Engineer: The target is a DUF982 domain-containing protein from an unclassified Rhizobium, possibly just one domain of it: MPGTEWDAILIDRHGETYLIALPRGALHVLMSDWPTSEGGSYIAAMEACAGTEEGSVSYGEARAAFLLAAVEAGVYFEGER

The starting minibinder is: MERVIVKLKLETGKVKFDKTHEFIVDDDSMDVEELKELKKDSVEGLKDANELYKLVENNVEDEKEKKELKSDVKKSNLELAKIHMRVLDML

The predicted pose of the binder on its target:
């Protein structure tokens, strides 16, 4: 359990609030009506979150990549750190 | 049994990228080791999609064509992610 979860992130999308505590949850949100953006942070976040179970990406790196995708897309978030 | 093929291709005067990822998913007959291999293959596909996105960004000069190609890569990325999530659900 320790080392396999994130500090939780709250994501607000279309008046709905999502609690994201795992890379898999982030993948689900990225795949569900994520705003179109010009940057590559979306695809990088998809790869990073998927890569955590294979050991090629740390959970911290995946969390950072997801937050960058949120910034790039203009998606509001709240979370520890 | 379901077969999904995702093709990732860019060819310019300076760059040739051509990758095909095939997934055969059988809800009734896959064991854990087969599912782990599909999971690994889907991550490799996502890596290839990210590489292709960067190649389009850096090597396609026409802005309209670049935007269209980026959109195509994002669609392929989503298909790879769907396979990945489906495999996780079966594990």
């Amino acid at each position: 359990m320790p080392g396999t979860e994130w500090d939780a992130i709250l994501i607000d999308r279309h008046g709905e609030t999502y609690l994201i505590a795992l890379p898999r949850g982030a993948l689900h949100v990225l795949m569900s009506d994520w705003p179109t953006s010009e940057g590559g942070s979306y695809i990088a976040a998809m790869e990073a979150c998927a890569g955590t179970e294979e050991g090629s990406v740390s959970y911290g790196e995946a969390r950072a990549a997801f937050l960058l995708a949120a910034v790039e897309a203009g998606v509001y978030f709240e979370g520890e750190r | 049994m379901e077969r999904v093929i995702v093709k990732l291709k860019l060819e310019t005067g300076k760059v040739k990228f051509d990758k095909t990822h095939e997934f055969i998913v059988d809800d009734d007959s896959m064991d854990v080791e087969e599912l782990k291999e599909l999971k690994k293959d889907s991550v490799e596909g996502l890596k290839d999609a990210n590489e292709l996105y960067k190649l389009v960004e850096n090597n396609v000069e026409d802005e309209k064509e670049k935007k269209e190609l980026k959109s195509d890569v994002k669609k392929s990325n989503l298909e790879l992610a769907k396979i990945h999530m489906r495999v996780l659900d079966m594990l």

How does it sit?

Analyst: Two binder helices lie against the target. The first runs along the target's Gly39, Ile43, Glu47, Ala50 and Glu54, while the second reaches from the target's Ser37 across Met46 and Met31 to Arg24. All structures and effects here are computed predictions, plausible but untested by experiment.

Engineer: The binder's Val73 grazes the target's Ile43. What does proline in its place do?

Analyst: It is predicted to impair binding severely, leaving no reliable bound arrangement. Proline lacks a backbone amide hydrogen and probably disrupts the second helix.

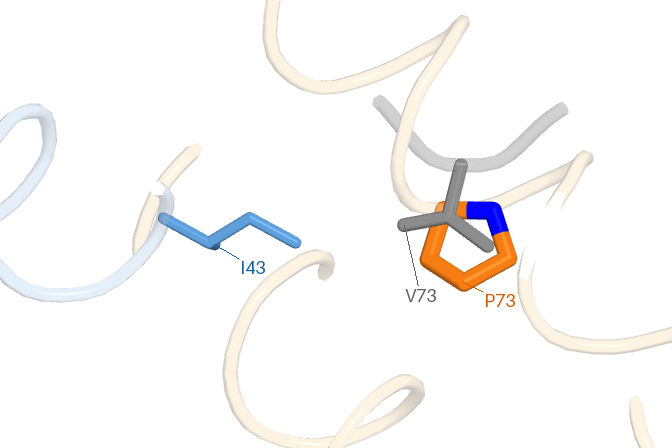
Proline in place of Val73 near Ile43, with the old side chain gray, the new one orange and target residues blue. Here and below, any dashes link polar atoms that lie close in one sampled model; the text follows the consensus of the predictions, so the two can differ.

Engineer: And lysine in place of His84, which rests against the target's Ala50?

Analyst: That comes out far behind in the prediction, with no dependable placement on the target. A flexible, charged chain may substitute poorly for a ring here.

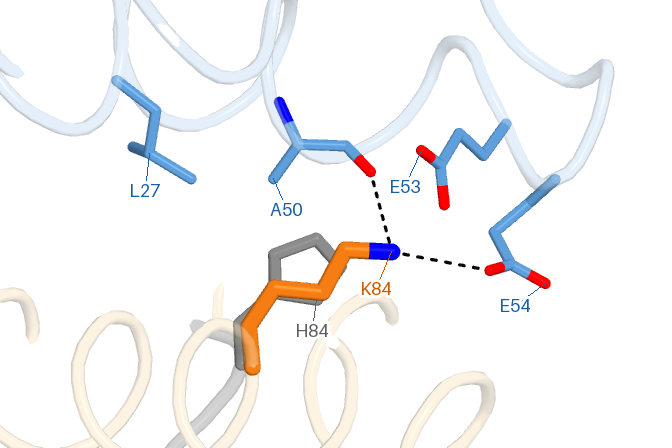
Lysine in place of His84, with the target's Leu27, Ala50, Glu53 and Glu54.

Engineer: Asn77 touches the target's Ile43 and Met46. What about alanine?

Analyst: Alanine is predicted to boost binding, and this mutant becomes the reference for later mutations. Ala77 keeps the Ile43 contact, and the binder's Leu46 now reaches the target's Met46. Removing a polar amide from a greasy patch probably lets the surfaces fit better.

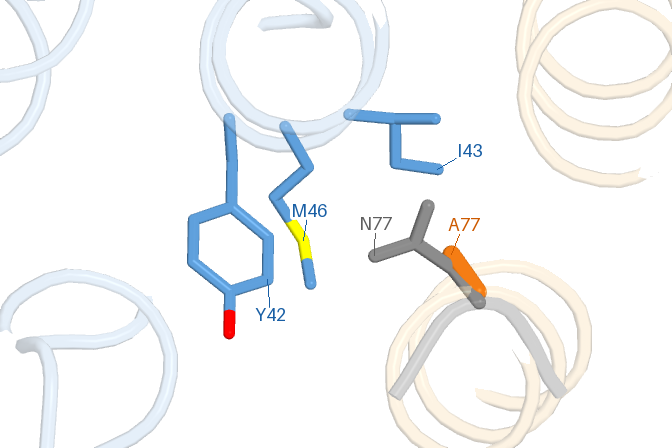
Alanine in place of Asn77, with the target's Tyr42, Ile43 and Met46.

Engineer: What if arginine replaces His84, still against the target's Ala50?

Analyst: It is computed to be unfavorable, although it hydrogen-bonds to the Ala50 backbone and forms salt bridges with the target's Glu53 and Glu54. As with lysine, the cost of confining a long, charged chain may outweigh any gain.

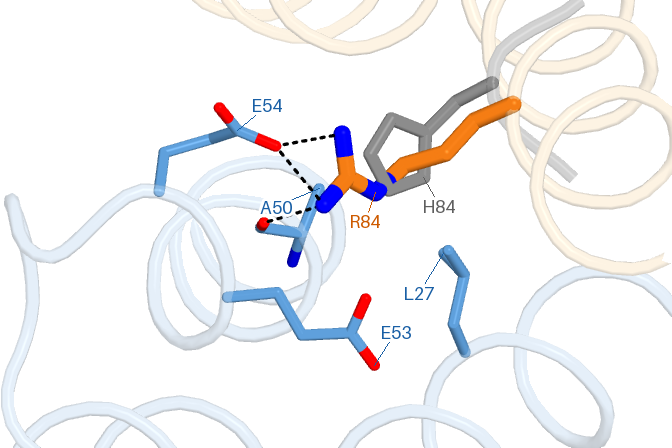
Arginine in place of His84, with the target's Leu27, Ala50, Glu53 and Glu54.

Engineer: Tyr53 hydrogen-bonds to the backbone of the target's Glu38 and Gly39, and covers Gly39, Gly40 and Ile43. How does tryptophan fare?

Analyst: Predicted binding is about unchanged, so the reference stays. Tryptophan covers the same residues without those hydrogen bonds, suggesting they are dispensable.

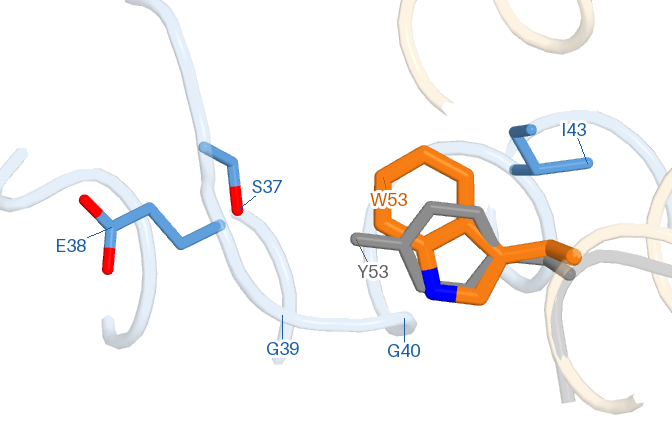
Tryptophan in place of Tyr53, with the target's Ser37 to Gly40 and Ile43.

Engineer: Suppose methionines replace both Lys74 and Leu88. The lysine hydrogen-bonds to the target's Ser37 backbone and lies along Tyr42 and Ile43, while the leucine meets the target's Arg24 and Glu53.

Analyst: The pair is expected to reduce affinity. Met74 adds contact with the target's Glu38 but loses the hydrogen bond, and Met88 loses Arg24. Either loss could be responsible.

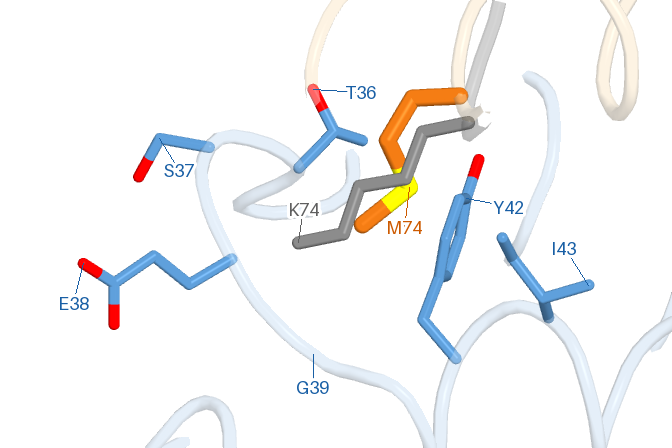
Methionine in place of Lys74, with the target's Thr36 to Gly39, Tyr42 and Ile43.

Engineer: What about arginines in place of Asn50 and Leu78? Asn50 touches the target's Ile43 and Ala44 and hydrogen-bonds to Glu47, and Leu78 nestles against the target's Met31 and Met46.

Analyst: Together they are predicted to diminish binding. Arg50 forms a salt bridge with Glu47 and Arg78 hydrogen-bonds to the target's Tyr42, but they give up Ile43 and Met31, respectively. The polar gains may not repay the lost nonpolar contact.

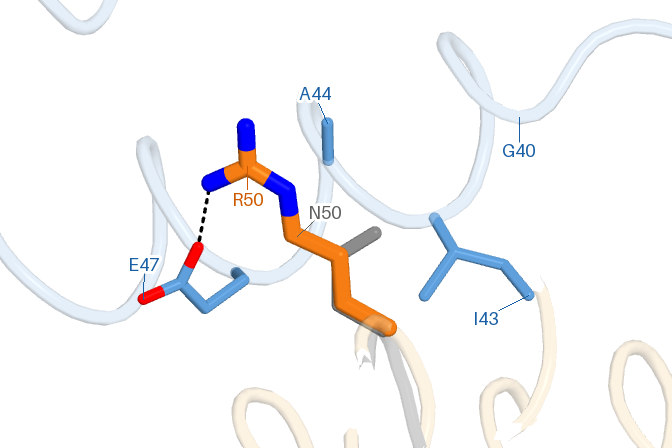
Arginine in place of Asn50, with the target's Gly40, Ile43, Ala44 and Glu47.

Engineer: Lys70 only brushes the target's Glu38. What happens with aspartate?

Analyst: The prediction is essentially level, and the mutation is not kept. Asp70 makes no lasting contact, so this edge position seems to contribute little in this design.

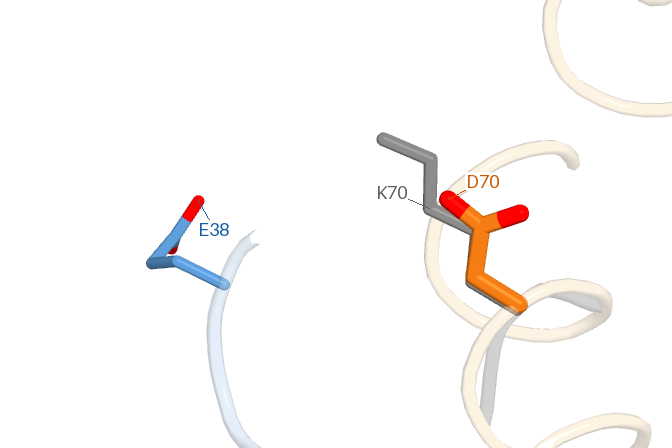
Aspartate in place of Lys70, near the target's Glu38.

Engineer: And glutamine in place of Leu46, which sits against the target's Met46 and Glu47?

Analyst: That is computed to be strongly unfavorable, and no trustworthy complex emerges. Burying a polar amide beside the methionine is probably costly.

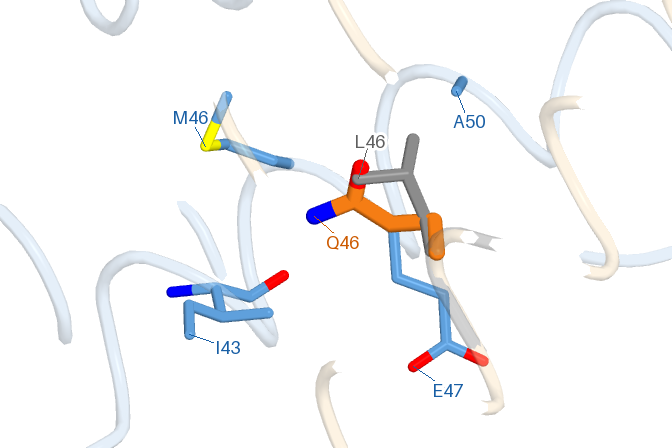
Glutamine in place of Leu46, laid onto the reference's pose, with the target's Ile43, Met46, Glu47 and Ala50.

Engineer: How about alanine in place of Leu78, against the target's Met31 and Met46?

Analyst: Affinity is expected to fall sharply. Alanine hardly reaches either methionine and likely leaves a hollow.

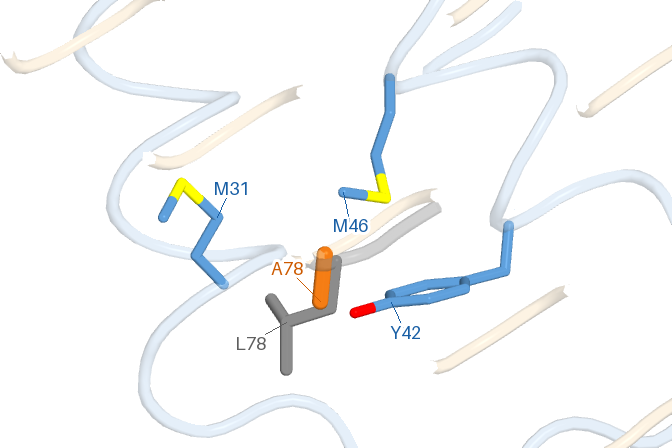
Alanine in place of Leu78, with the target's Met31, Tyr42 and Met46.

Engineer: Take methionine in place of Tyr53, which lies on the target's glycine loop and Ile43, plus valine in place of Asp89, which forms a salt bridge with the target's Arg24.

Analyst: The mutant comes out about even in the prediction, and the reference stands. Met53 retains only Ile43, and Val89 has no consistent partner. Neither the tyrosine ring nor that salt bridge appears essential.

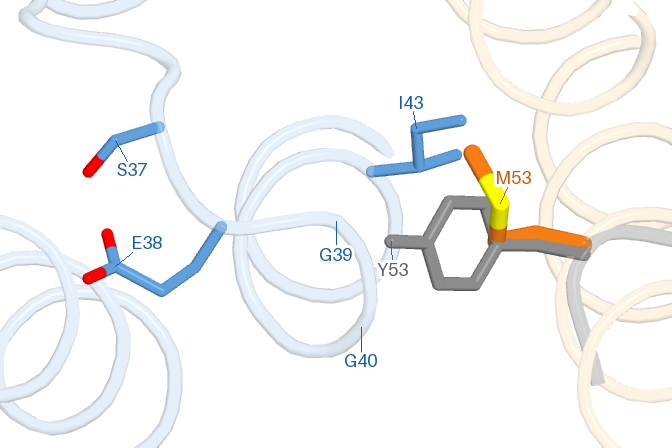
Methionine in place of Tyr53, with the target's Ser37 to Gly40 and Ile43.

Engineer: What about arginine in place of Lys82, which touches the target's Met31, with serine in place of Asp89, the partner of the target's Arg24?

Analyst: This is expected to enhance affinity, and both mutations enter the reference. Arg82 only skims Met31 and Ser89 makes no persistent contact, while the binder's Lys70 gains a salt bridge with the target's Glu38. The local contacts don't explain the gain, and neither mutation can be credited alone.

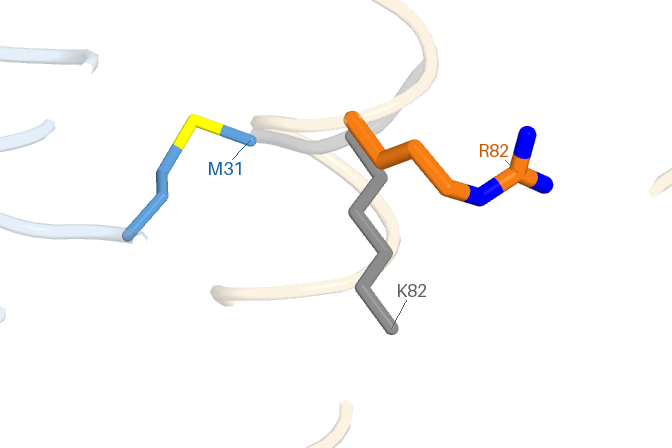
Arginine in place of Lys82, beside the target's Met31.

Engineer: Now methionine in place of Leu78, against the target's Met31 and Met46?

Analyst: It comes out behind in the prediction. Met78 keeps Met31 but loses Met46, and the binder's Lys70 loses its salt bridge. Leucine's branched shape seems to fill this space better.

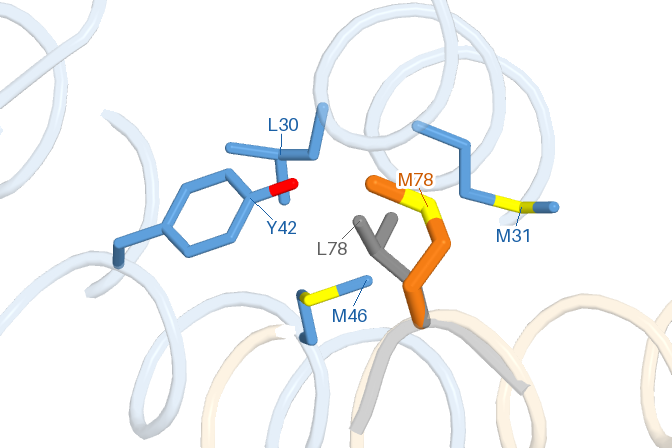
Methionine in place of Leu78, with the target's Leu30, Met31, Tyr42 and Met46.

Engineer: Ala49 lightly touches the target's Ile43. What does aspartate do there?

Analyst: It is predicted to impair binding. Asp49 remains at the fringe, but the binder's Tyr53 and Ala77 lose Ile43, and the Lys70 salt bridge goes. A charge may unsettle this nonpolar cluster.

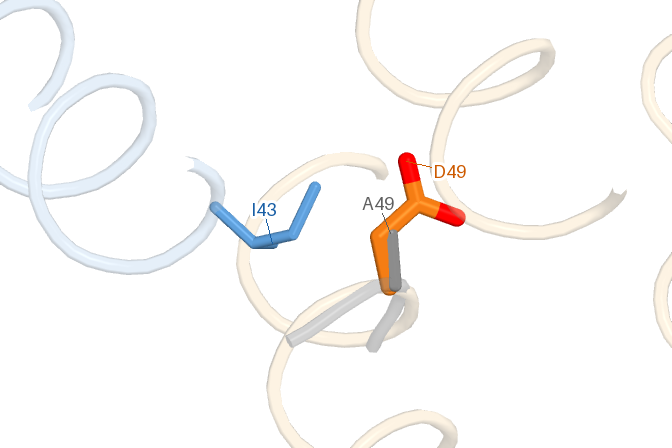
Aspartate in place of Ala49, near the target's Ile43.

Engineer: And asparagine in place of Lys47, which lies along the target's Glu47?

Analyst: The mutant falls far behind in the prediction. Asn47 still touches the glutamate, though the distant Lys70 salt bridge disappears. Lost positive charge or weaker helix formation may matter, but the contacts alone don't account for so large a drop.

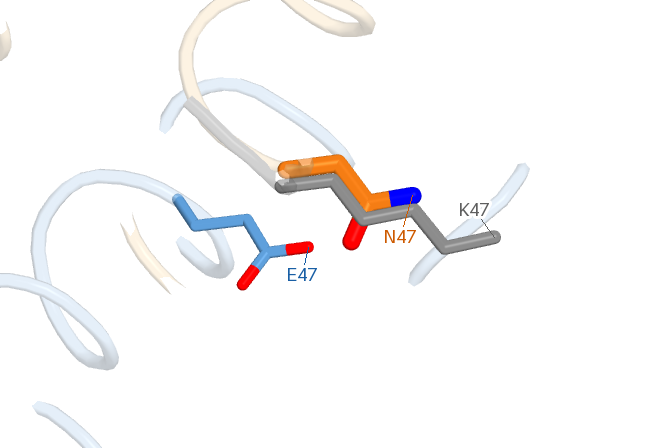
Asparagine in place of Lys47, beside the target's Glu47.

Engineer: Suppose glutamate replaces that same Lys47, and phenylalanine replaces Leu88, against the target's Arg24 and Glu53.

Analyst: That is predicted to diminish binding greatly. Phe88 keeps both neighbors, while the new glutamate sits close to the target's Glu47, and the binder's Tyr53 loses its hydrogen bond to the target's Gly39. Charge repulsion would fit the asparagine result, though phenylalanine may share the blame.

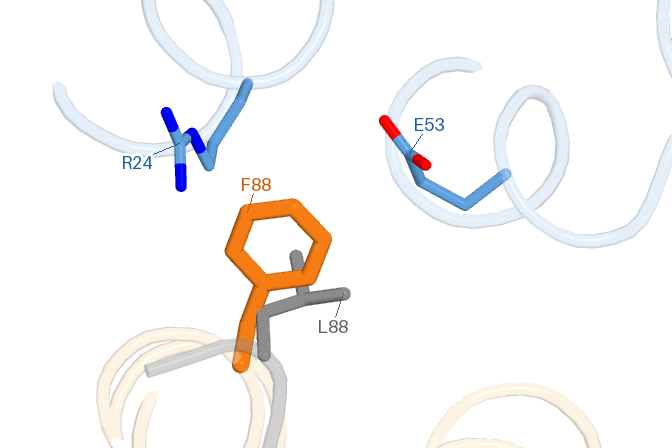
Phenylalanine in place of Leu88, with the target's Arg24 and Glu53.

Engineer: What about leucine in place of Lys70 and lysine in place of Met85? Lys70 has a salt bridge and a backbone hydrogen bond with the target's Glu38, and Met85 spans the target's Arg24, Leu27 and Met31.

Analyst: The combination is computed to be highly unfavorable. Leu70 lets go of the target, while Lys85 hydrogen-bonds to the target's His28 and keeps Met31 but abandons Arg24 and Leu27. Since position 70 tolerates aspartate in an earlier design, I suspect Lys85, though its effect isn't isolated.

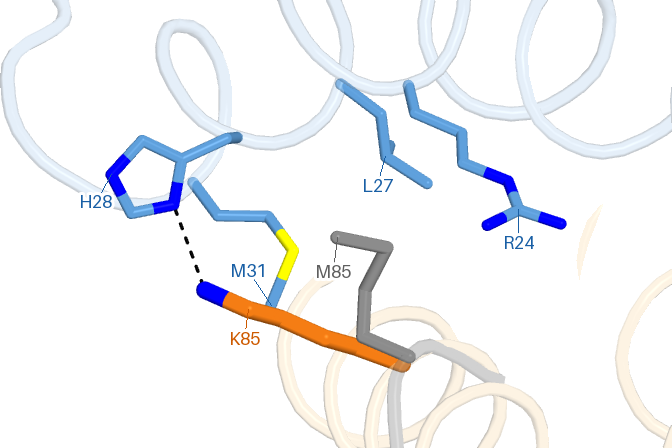
Lysine in place of Met85, with the target's Arg24, Leu27, His28 and Met31.

Engineer: How does phenylalanine do in place of His84, against the target's Ala50?

Analyst: It is predicted to improve binding and joins the reference. Phe84 keeps Ala50 and also reaches the target's Leu27 and Glu53. A flat, nonpolar ring likely suits this surface better than the charged chains do.

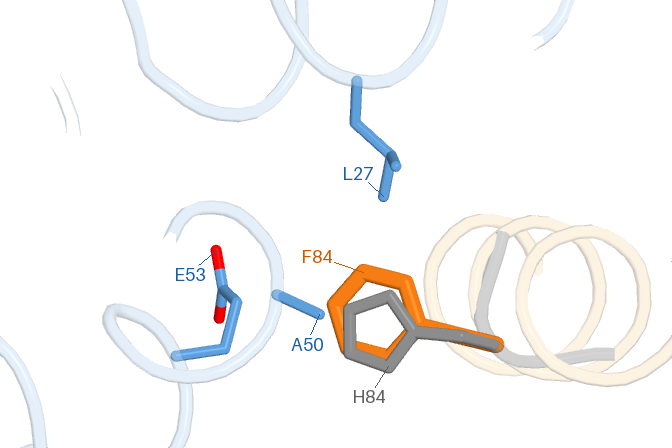
Phenylalanine in place of His84, with the target's Leu27, Ala50 and Glu53.

Engineer: And tyrosine in place of Lys74, which hydrogen-bonds to the target's Ser37 backbone and leans on Tyr42 and Ile43?

Analyst: Tyrosine is expected to reduce affinity. It adds hydrogen bonds to the backbone of the target's Glu38 and Gly39, but the binder's Leu78 loses the target's Met46. Its bulk may disturb the neighboring fit, or the lysine's charge may matter.

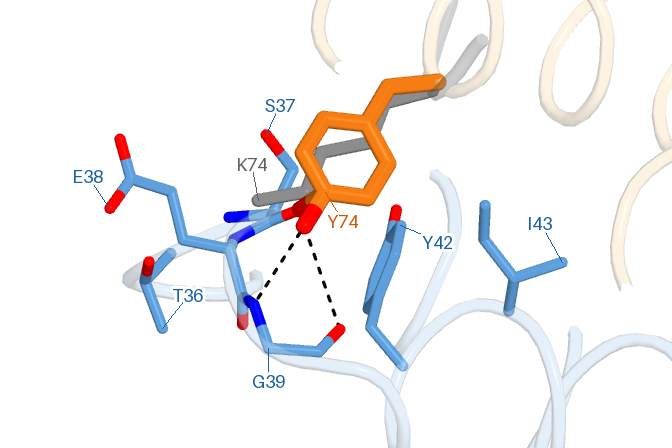
Tyrosine in place of Lys74, with the target's Thr36 to Gly39, Tyr42 and Ile43.

Engineer: Which design is best overall?

Analyst: The one carrying Ala77, Arg82, Phe84 and Ser89, which comes out far ahead of the start in the prediction, with a confidently modelled interface: MERVIVKLKLETGKVKFDKTHEFIVDDDSMDVEELKELKKDSVEGLKDANELYKLVENNVEDEKEKKELKSDVKKSALELARIFMRVLSML

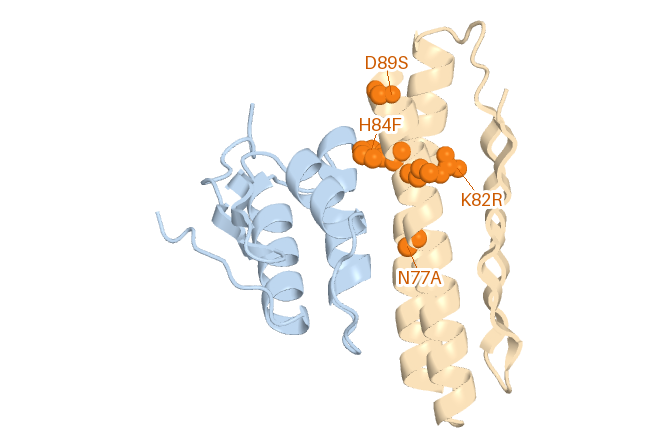
The final complex, with the target pale blue, the binder pale orange and side chains that differ from the start as orange spheres.

Engineer: So what does this target want from a binder?

Analyst: The predictions favor a well-fitted nonpolar center over the target's Leu27, Met31, Ile43, Met46 and Ala50. On the binder, that means leucines at 46 and 78, a small alanine at 77, phenylalanine at 84 and probably methionine at 85. Around that center, they favor Lys47 beside the target's Glu47 and Lys74 at the Ser37 backbone, while binder positions 53 and 89 appear more forgiving.

They disfavor proline at 73, aspartate at 49, a polar residue at 46, shrinking 78 and long positive side chains at 84. Extra hydrogen bonds and salt bridges do not by themselves improve predicted binding, especially when nonpolar contact is lost in exchange.